# Mutating a minibinder against a molybdopterin converting factor subunit

The site on this target, the small subunit of molybdopterin converting factor from Anoxynatronum, poses a mixed chemical problem. Aromatic side chains on its strands lie beside loops containing glycine, proline and basic residues, so a binder faces nonpolar surface, exposed backbone and positive charge together.

Target sequence: MLIHVILAGPLSRYGNGCRELSVEGEKGWQVADLISHLKIPEMSYSFVSIGGRKVEEHRPLSEGVVVTVFPPVSGG

Starting minibinder, 83 residues: QFFSEDMTLKEMKAEAKILAKELEDSGFKLSEEERDDVLKRAEEYSYIILKKYNEEEDEANAEIGNDALVIVTDLEWEIEKSQ

In silico complex, binder last:
């Protein structure tokens, strides 16, 4: 299952400096599985979007999905 | 002053691109005051975009909002790295 990932801002470090990457996921993966695979700490991101919508970590992933990961807002 | 709530997500994406381009062309050579101002603008952009994004029912417009938010998020990161 091919997953397209966009890592916003400082999160590109989890793509080895690449903002956009493709991840070969397993059938049955949820958003949380993708985050774990990319080794993104829970404190390093704020939310994830699919289809321009914020989604929860248990959201099932499908073939060809585009997943965007956003960092916490810089508030201080 | 920066974005207004009357702007469409398409207009907001276009303005975010223009701001990013202008700062890139300047080489991110900002005074401390200019840097603080741009970061405040970027935070306000993110908030307004996210609000409209969460209210948007049309999928194509929601994706435009997602793109705009990525642009502003990347801009904030570039400014922070240039310190």
């Amino acid at each position: 299952m091919l997953i397209h990932v966009i890592l916003a801002g400082p999160l590109s470090r989890y793509g080895n400096g690449c903002r956009e990457l493709s991840v070969e996921g397993e059938k049955g993966w949820q958003v949380a599985d993708l985050i774990s695979h990319l080794k993104i700490p829970e404190m390093s991101y704020s939310f994830v979007s699919i289809g321009g919508r914020k989604v929860e970590e248990h959201r099932p992933l499908s073939e060809g999905v585009v997943v965007t990961v956003f960092p916490p807002v810089s508030g201080g | 002053q920066f974005f207004s709530e009357d702007m469409t997500l398409k207009e907001m994406k276009a303005e975010a691109k223009i701001l990013a381009k202008e700062l890139e062309d300047s080489g991110f050579k900002l005074s401390e005051e200019e840097r603080d101002d741009v970061l405040k603008r970027a935070e306000e952009y993110s908030y307004i975009i996210l609000k409209k994004y969460n209210e948007e029912e049309d999928e194509a417009n929601a994706e435009i909002g997602n793109d705009a938010l990525v642009i502003v998020t990347d801009l904030e990161w570039e400014i922070e790295k240039s310190q």

All structures and effects are computed rather than measured, with each outcome drawn from a comparison of predicted interfaces. Each round mutates the parent sequence, meaning the best design so far. Residues belong to the binder unless labelled as the target's.

## Round 1: V70W

Judged against the parent sequence, V70W confers greatly diminished predicted binding. V70, on helix 3, rests against target I6 and F70, whereas the mutant cannot be placed reliably. Tryptophan is probably too large for this nonpolar contact.

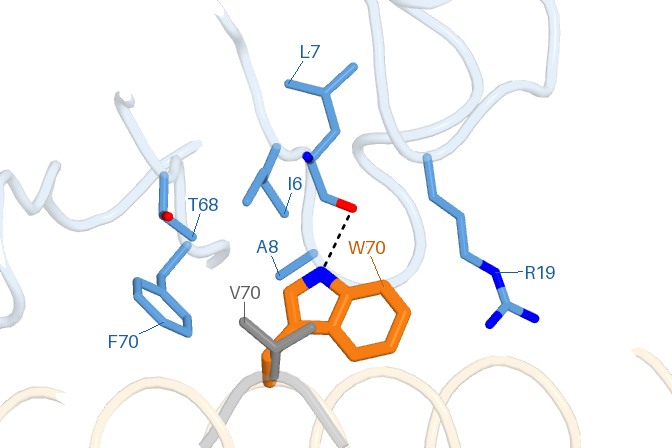
V70W near target I6 and F70, with the old side chain gray, the new one orange and target residues blue. In every panel, a dashed line is a polar contact in that particular model; only those that persist from model to model count as bonds in the text.

## Round 2: D74H

With D74H, the binder is predicted to bind much more loosely. D74, on helix 3, hydrogen-bonds to the backbone of target G9 and forms a salt bridge with target R19. No dependable complex emerges, perhaps because the bulkier ring fits poorly against this loop.

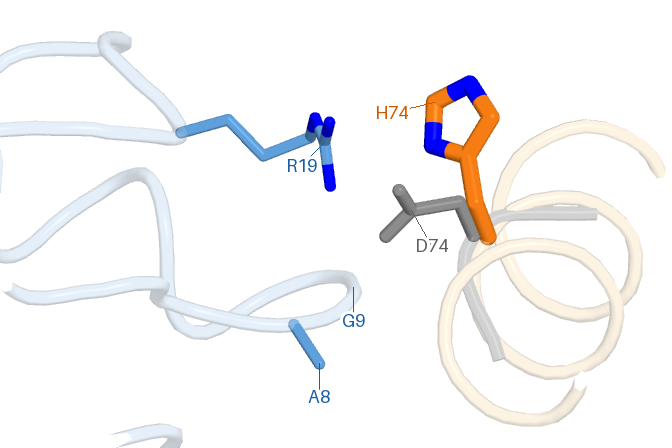
D74H overlaid on the parent pose, beside target G9 and R19.

## Round 3: E24K+A62L+W77H

If tested, E24K+A62L+W77H is expected to come out level with the parent sequence, which stays. Position 24, on helix 1, has no stable target contact. On helix 3, L62 touches target R53 as well as G52, and H77 covers target G9 and P10 as tryptophan does. Elsewhere, contacts shift from target R53 toward K54.

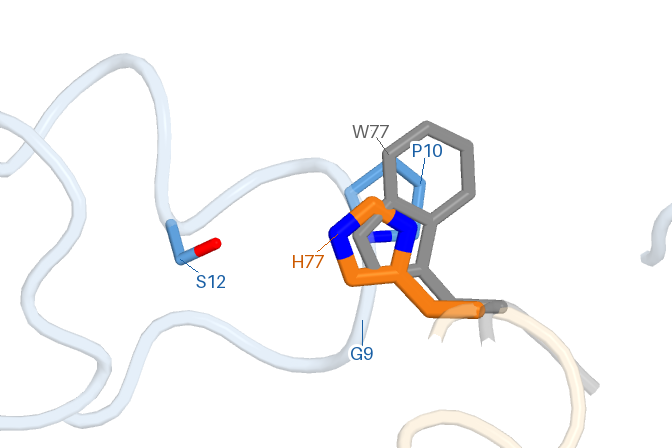
W77H beside target G9 and P10.

## Round 4: E57L

Relative to the parent sequence, E57L confers essentially no change in predicted binding and is not kept. This loop residue bonds to target R53 through its backbone, which leucine can also supply. The neighboring E56 loses its backbone bond without evident cost.

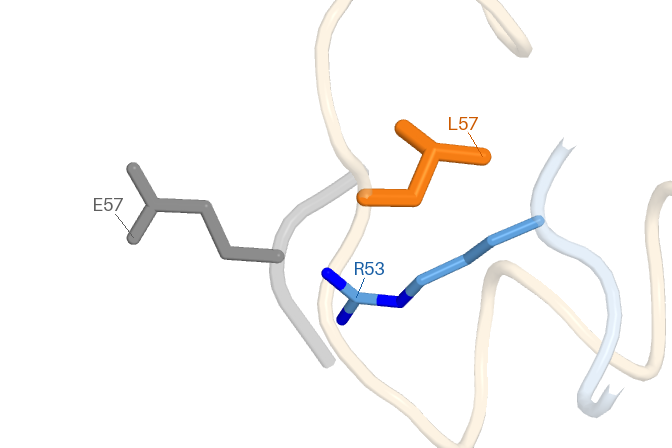
E57L beside target R53.

## Round 5: E56R+E63R+L69R+E80A

With E56R+E63R+L69R+E80A, modelled binding is far looser. In the parent sequence, L69 meets target F70, E56 bonds to target R53, and E80 bonds to target S74. The mutant has no reliable placement. Arginine may suit neither the aromatic patch nor the basic loop, but no single cause is isolated.

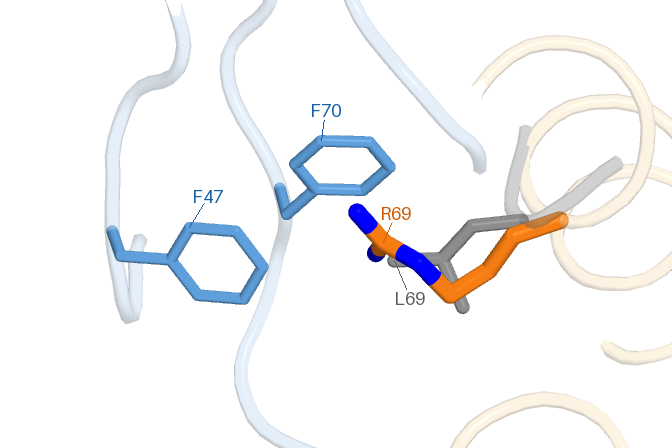
L69R overlaid on the parent pose, beside target F47 and F70.

## Round 6: D74N

D74N is expected to come out ahead of the parent sequence and is carried forward. Asparagine keeps the hydrogen bond to the backbone of target G9 and lies against target R19 without the salt bridge, suggesting that size and hydrogen bonding matter more here than charge. On helix 2, Y53 trades contact with target R53 for target F47 and K54, and N54 gains a bond to that lysine. N66 loses its bond to target T68.

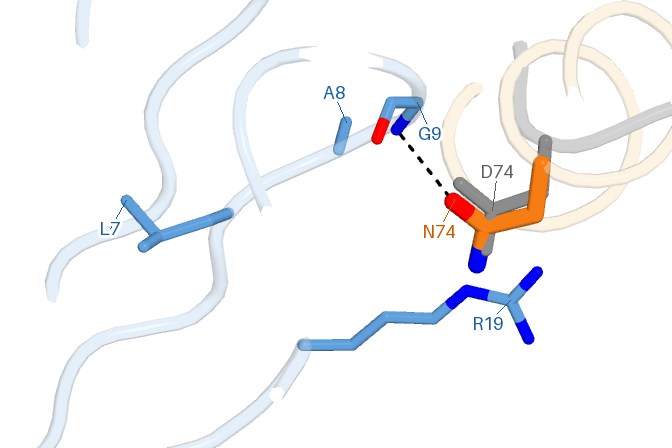
D74N beside target A8, G9 and R19.

## Round 7: W77D

Judged against the new parent sequence, W77D leaves predicted binding about the same and is not kept. Aspartate still touches target G9 and P10 and adds a salt bridge to target R19. That gain may be offset as E78 loses contact with the arginine and the like charge of K81 comes near it.

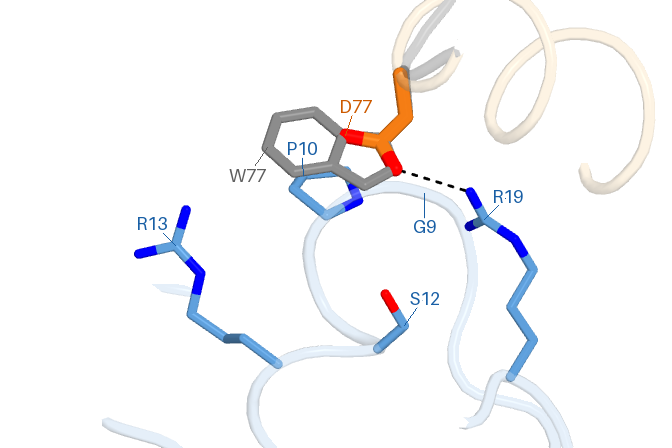
W77D beside target G9, P10 and R19.

## Round 8: E63R+W77D+E80R

With E63R+W77D+E80R, the binder is predicted to bind more tightly and becomes the parent sequence. D77 again pairs with target R19, R63 touches target G51 as glutamate does, and position 80 has no persistent contact before or after. Since W77D alone is neutral, one or both arginines probably contribute, although the contacts do not show how.

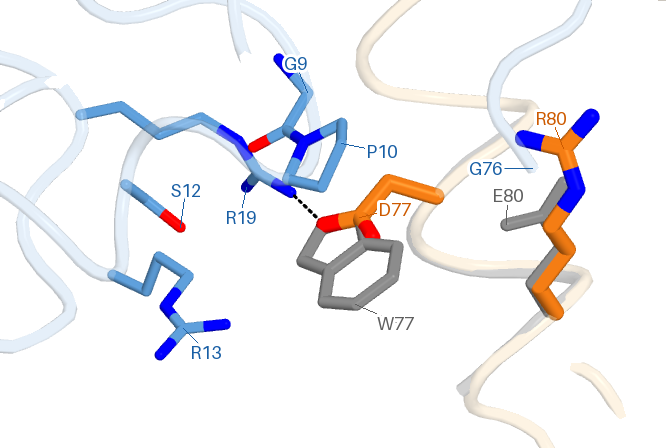
W77D+E80R with target G9, P10, R13 and R19.

## Round 9: Q1N+E59D+T73H+E78D

Q1N+E59D+T73H+E78D is expected to finish ahead of the parent sequence, and all four mutations are carried forward. D59, at the start of helix 3, turns a glancing contact with target R53 into a salt bridge. H73 keeps threonine's contacts with target A8 and P71 and also reaches target V73. D78 pairs with target R19 as E78 does, N74 now bonds to that arginine through backbone, and K81 no longer crowds it. Position 1 makes no lasting contact. Better charge pairing and wider coverage are both plausible explanations, but neither is isolated.

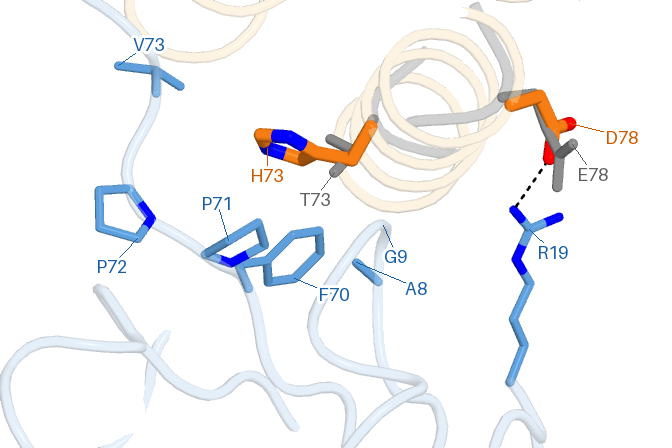
T73H+E78D with target A8, R19, P71 and V73.

## Round 10: L50K+N54A+E57K

Compared with the parent sequence, L50K+N54A+E57K confers sharply diminished predicted binding. L50, on helix 2, covers target F47 and V73, while N54 bonds to target K54. The mutant's position is uncertain. Charge on the nonpolar patch, the missing amide or a lysine near target R53 could each be responsible.

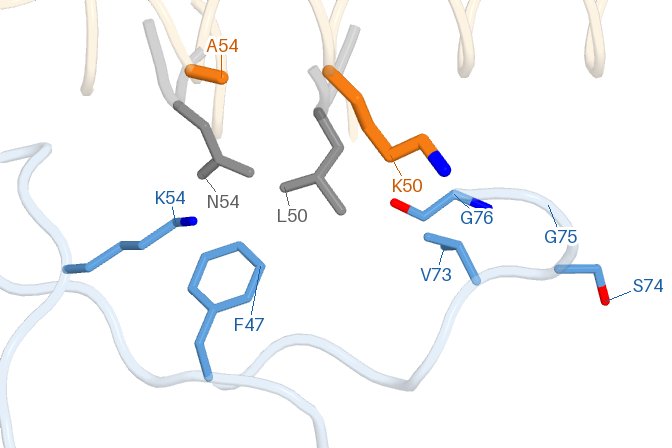
L50K+N54A with target F47, K54 and V73.

## Round 11: Y53A+D59G+R63F

With Y53A+D59G+R63F, binding is predicted to be much looser. The mutations remove a ring lying against target F47, G52 and K54 and the acid paired with target R53, and replace the arginine beside target G51. No trustworthy pose results, and the losses cannot be separated.

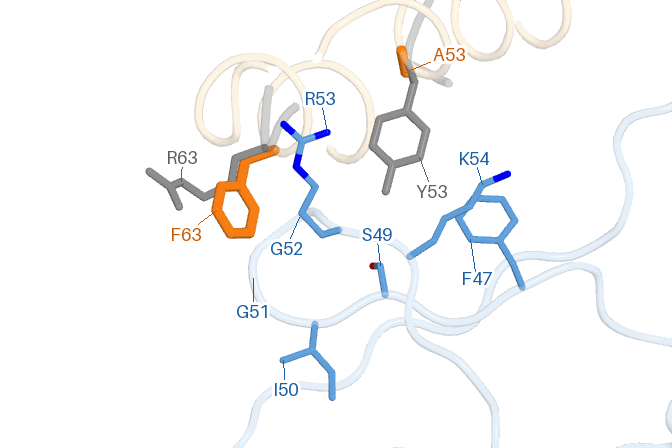
Y53A+R63F overlaid on the parent pose, with target F47, G51, G52 and K54.

## Round 12: L50I+E57Q+L69E+D77E

If tested, L50I+E57Q+L69E+D77E is expected to fall far behind the parent sequence. Its binding mode is unresolved. L69E is a plausible cause, since it puts a carboxylate where leucine meets target F47 and F70, though the three milder substitutions may contribute.

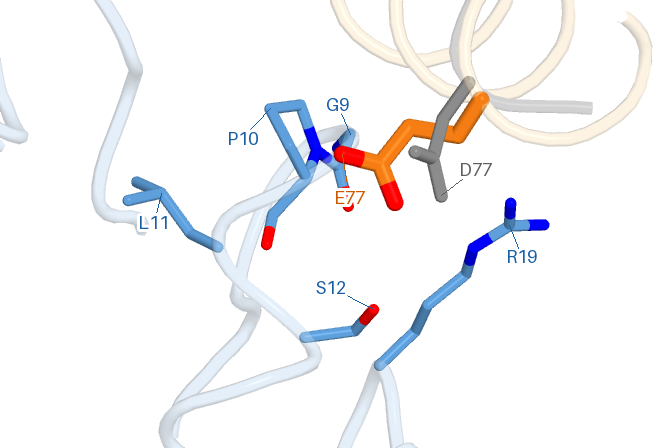
D77E overlaid on the parent pose, beside target G9, P10 and R19.

## Round 13: E56N+D59Y+N66M+N74W

Against the parent sequence, E56N+D59Y+N66M+N74W confers much weaker computed binding. On helix 3, N66 hydrogen-bonds to target S49, N74 bonds to target G9, and D59 pairs with target R53. Larger, less polar replacements probably disrupt some of these interactions, but the mutant gives no reliable structure to inspect.

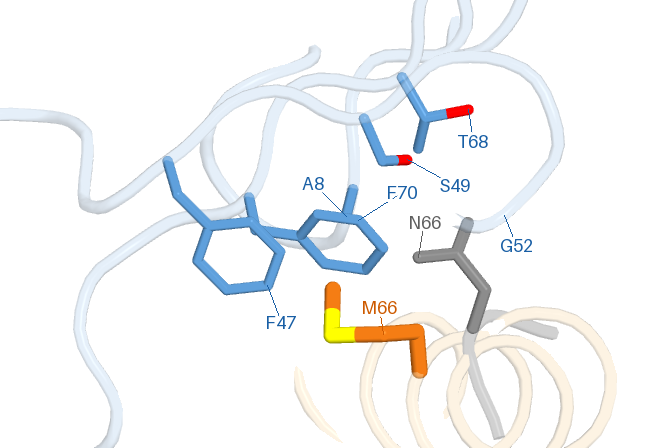
N66M overlaid on the parent pose, beside target S49, G52 and F70.

## Round 14: L50N+A62R+D78S

With L50N+A62R+D78S, the binder is predicted to hold the target far more loosely. No clear pose emerges. Possible causes are a polar amide facing target F47 and V73, an arginine where alanine abuts target R53, and removal of an acid paired with target R19.

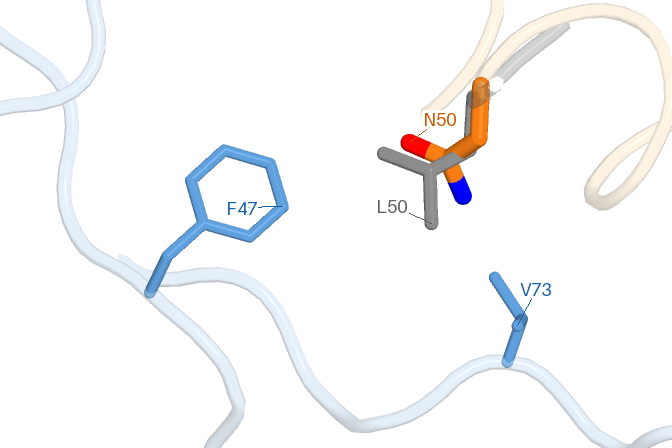
L50N overlaid on the parent pose, beside target F47 and V73.

## Round 15: E57D

E57D is expected to come out level with the parent sequence and is not adopted. Its backbone bond to target R53 persists, as with leucine, suggesting that this side chain contributes little.

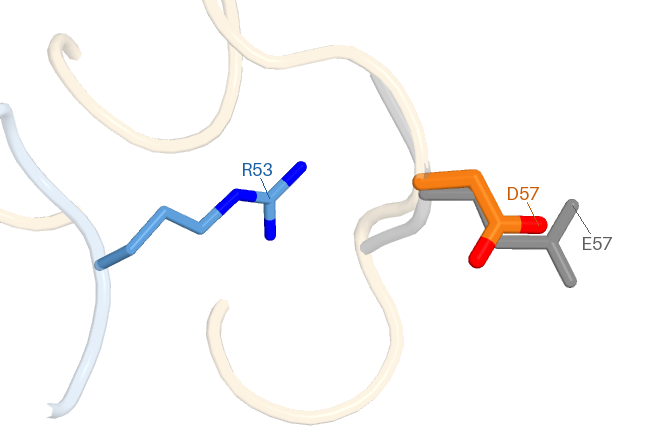
E57D beside target R53.

## Round 16: Y53Q+N66E+R80H+K81S

Judged against the parent sequence, Y53Q+N66E+R80H+K81S greatly reduces predicted binding. The mutant cannot be positioned with confidence. R80 and K81 only graze the target, so losing the Y53 ring or placing a charge at position 66, beside target F70, is the likelier cause.

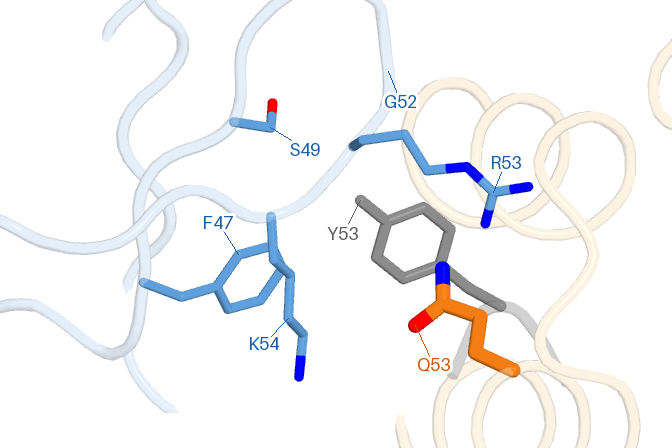
Y53Q overlaid on the parent pose, beside target F47, G52 and K54.

## Round 17: E56D

With E56D, modelled binding is much looser. The loop's backbone bond to target R53 survives, but L50 loses target V73 and N54 loses its bond to target K54. The shorter side chain may shift the loop and helix 2, although the local contact does not explain so large an effect.

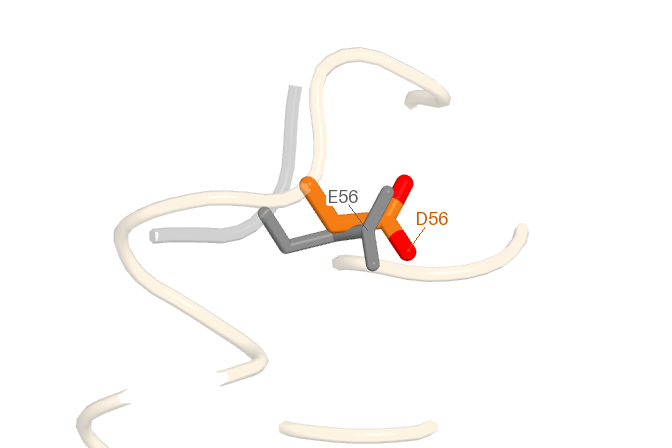
E56D, with no target residue close enough to be drawn.

## Round 18: S46W+R63F+V70L+D78Q

S46W+R63F+V70L+D78Q is expected to trail the parent sequence by a wide margin. It adds bulk where S46 skims target V73 and V70 meets target F70, changes the partner of target G51, and removes an acid paired with target R19. Crowding or lost charge pairing may explain why no reliable complex is found.

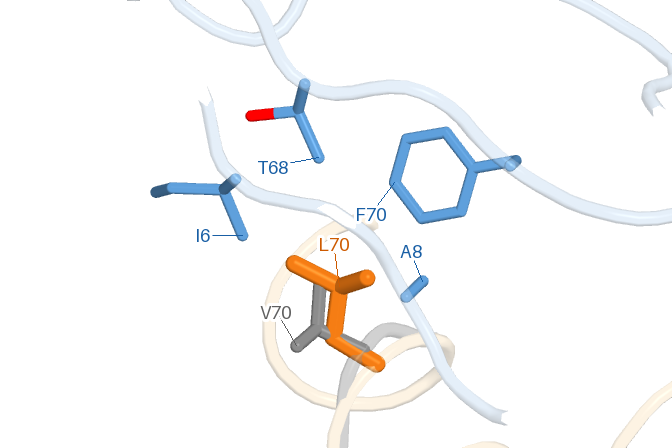
V70L overlaid on the parent pose, beside target I6 and F70.

## The resulting design: Q1N+E59D+E63R+T73H+D74N+W77D+E78D+E80R

The best design combines the mutations of rounds 6, 8 and 9. Its interface is modelled with confidence, and its predicted binding is far better than that of the starting design.

Final sequence: NFFSEDMTLKEMKAEAKILAKELEDSGFKLSEEERDDVLKRAEEYSYIILKKYNEEEDDANARIGNDALVIVHNLEDDIRKSQ

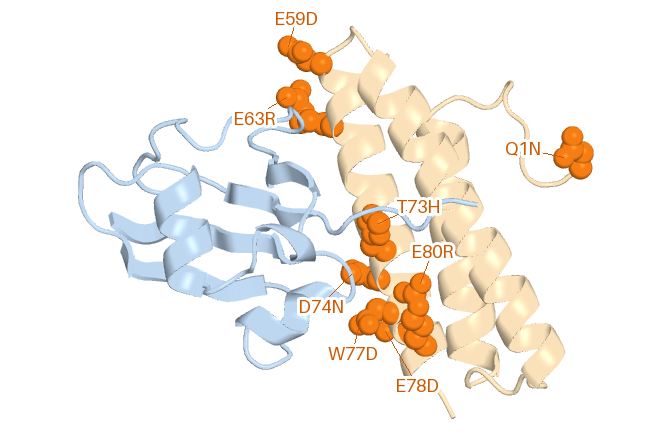
The final complex, with the target pale blue, the binder pale orange and side chains that differ from the start as orange spheres.

## What the target wants from a binder

The predictions favor nonpolar cover for target F47 and F70, supplied by L50, Y53, L69 and a compact V70, with H73 extending to target P71 and V73. They favor small hydrogen-bonding side chains around this patch: N54 for target K54, N66 for target S49 and N74 for the backbone of target G9. Short acids meet the basic residues, with D59 facing target R53 and D77 and D78 facing target R19. Only D74N shows a benefit in isolation.

Position 57 tolerates leucine or aspartate, and position 77 does not need tryptophan. The predictions disfavor tryptophan at 70, histidine at 74 and shortening E56 to aspartate. On the weaker evidence of combined mutations, they also disfavor polar or charged residues at 50 and 69, removal of the Y53 ring and replacement of N66.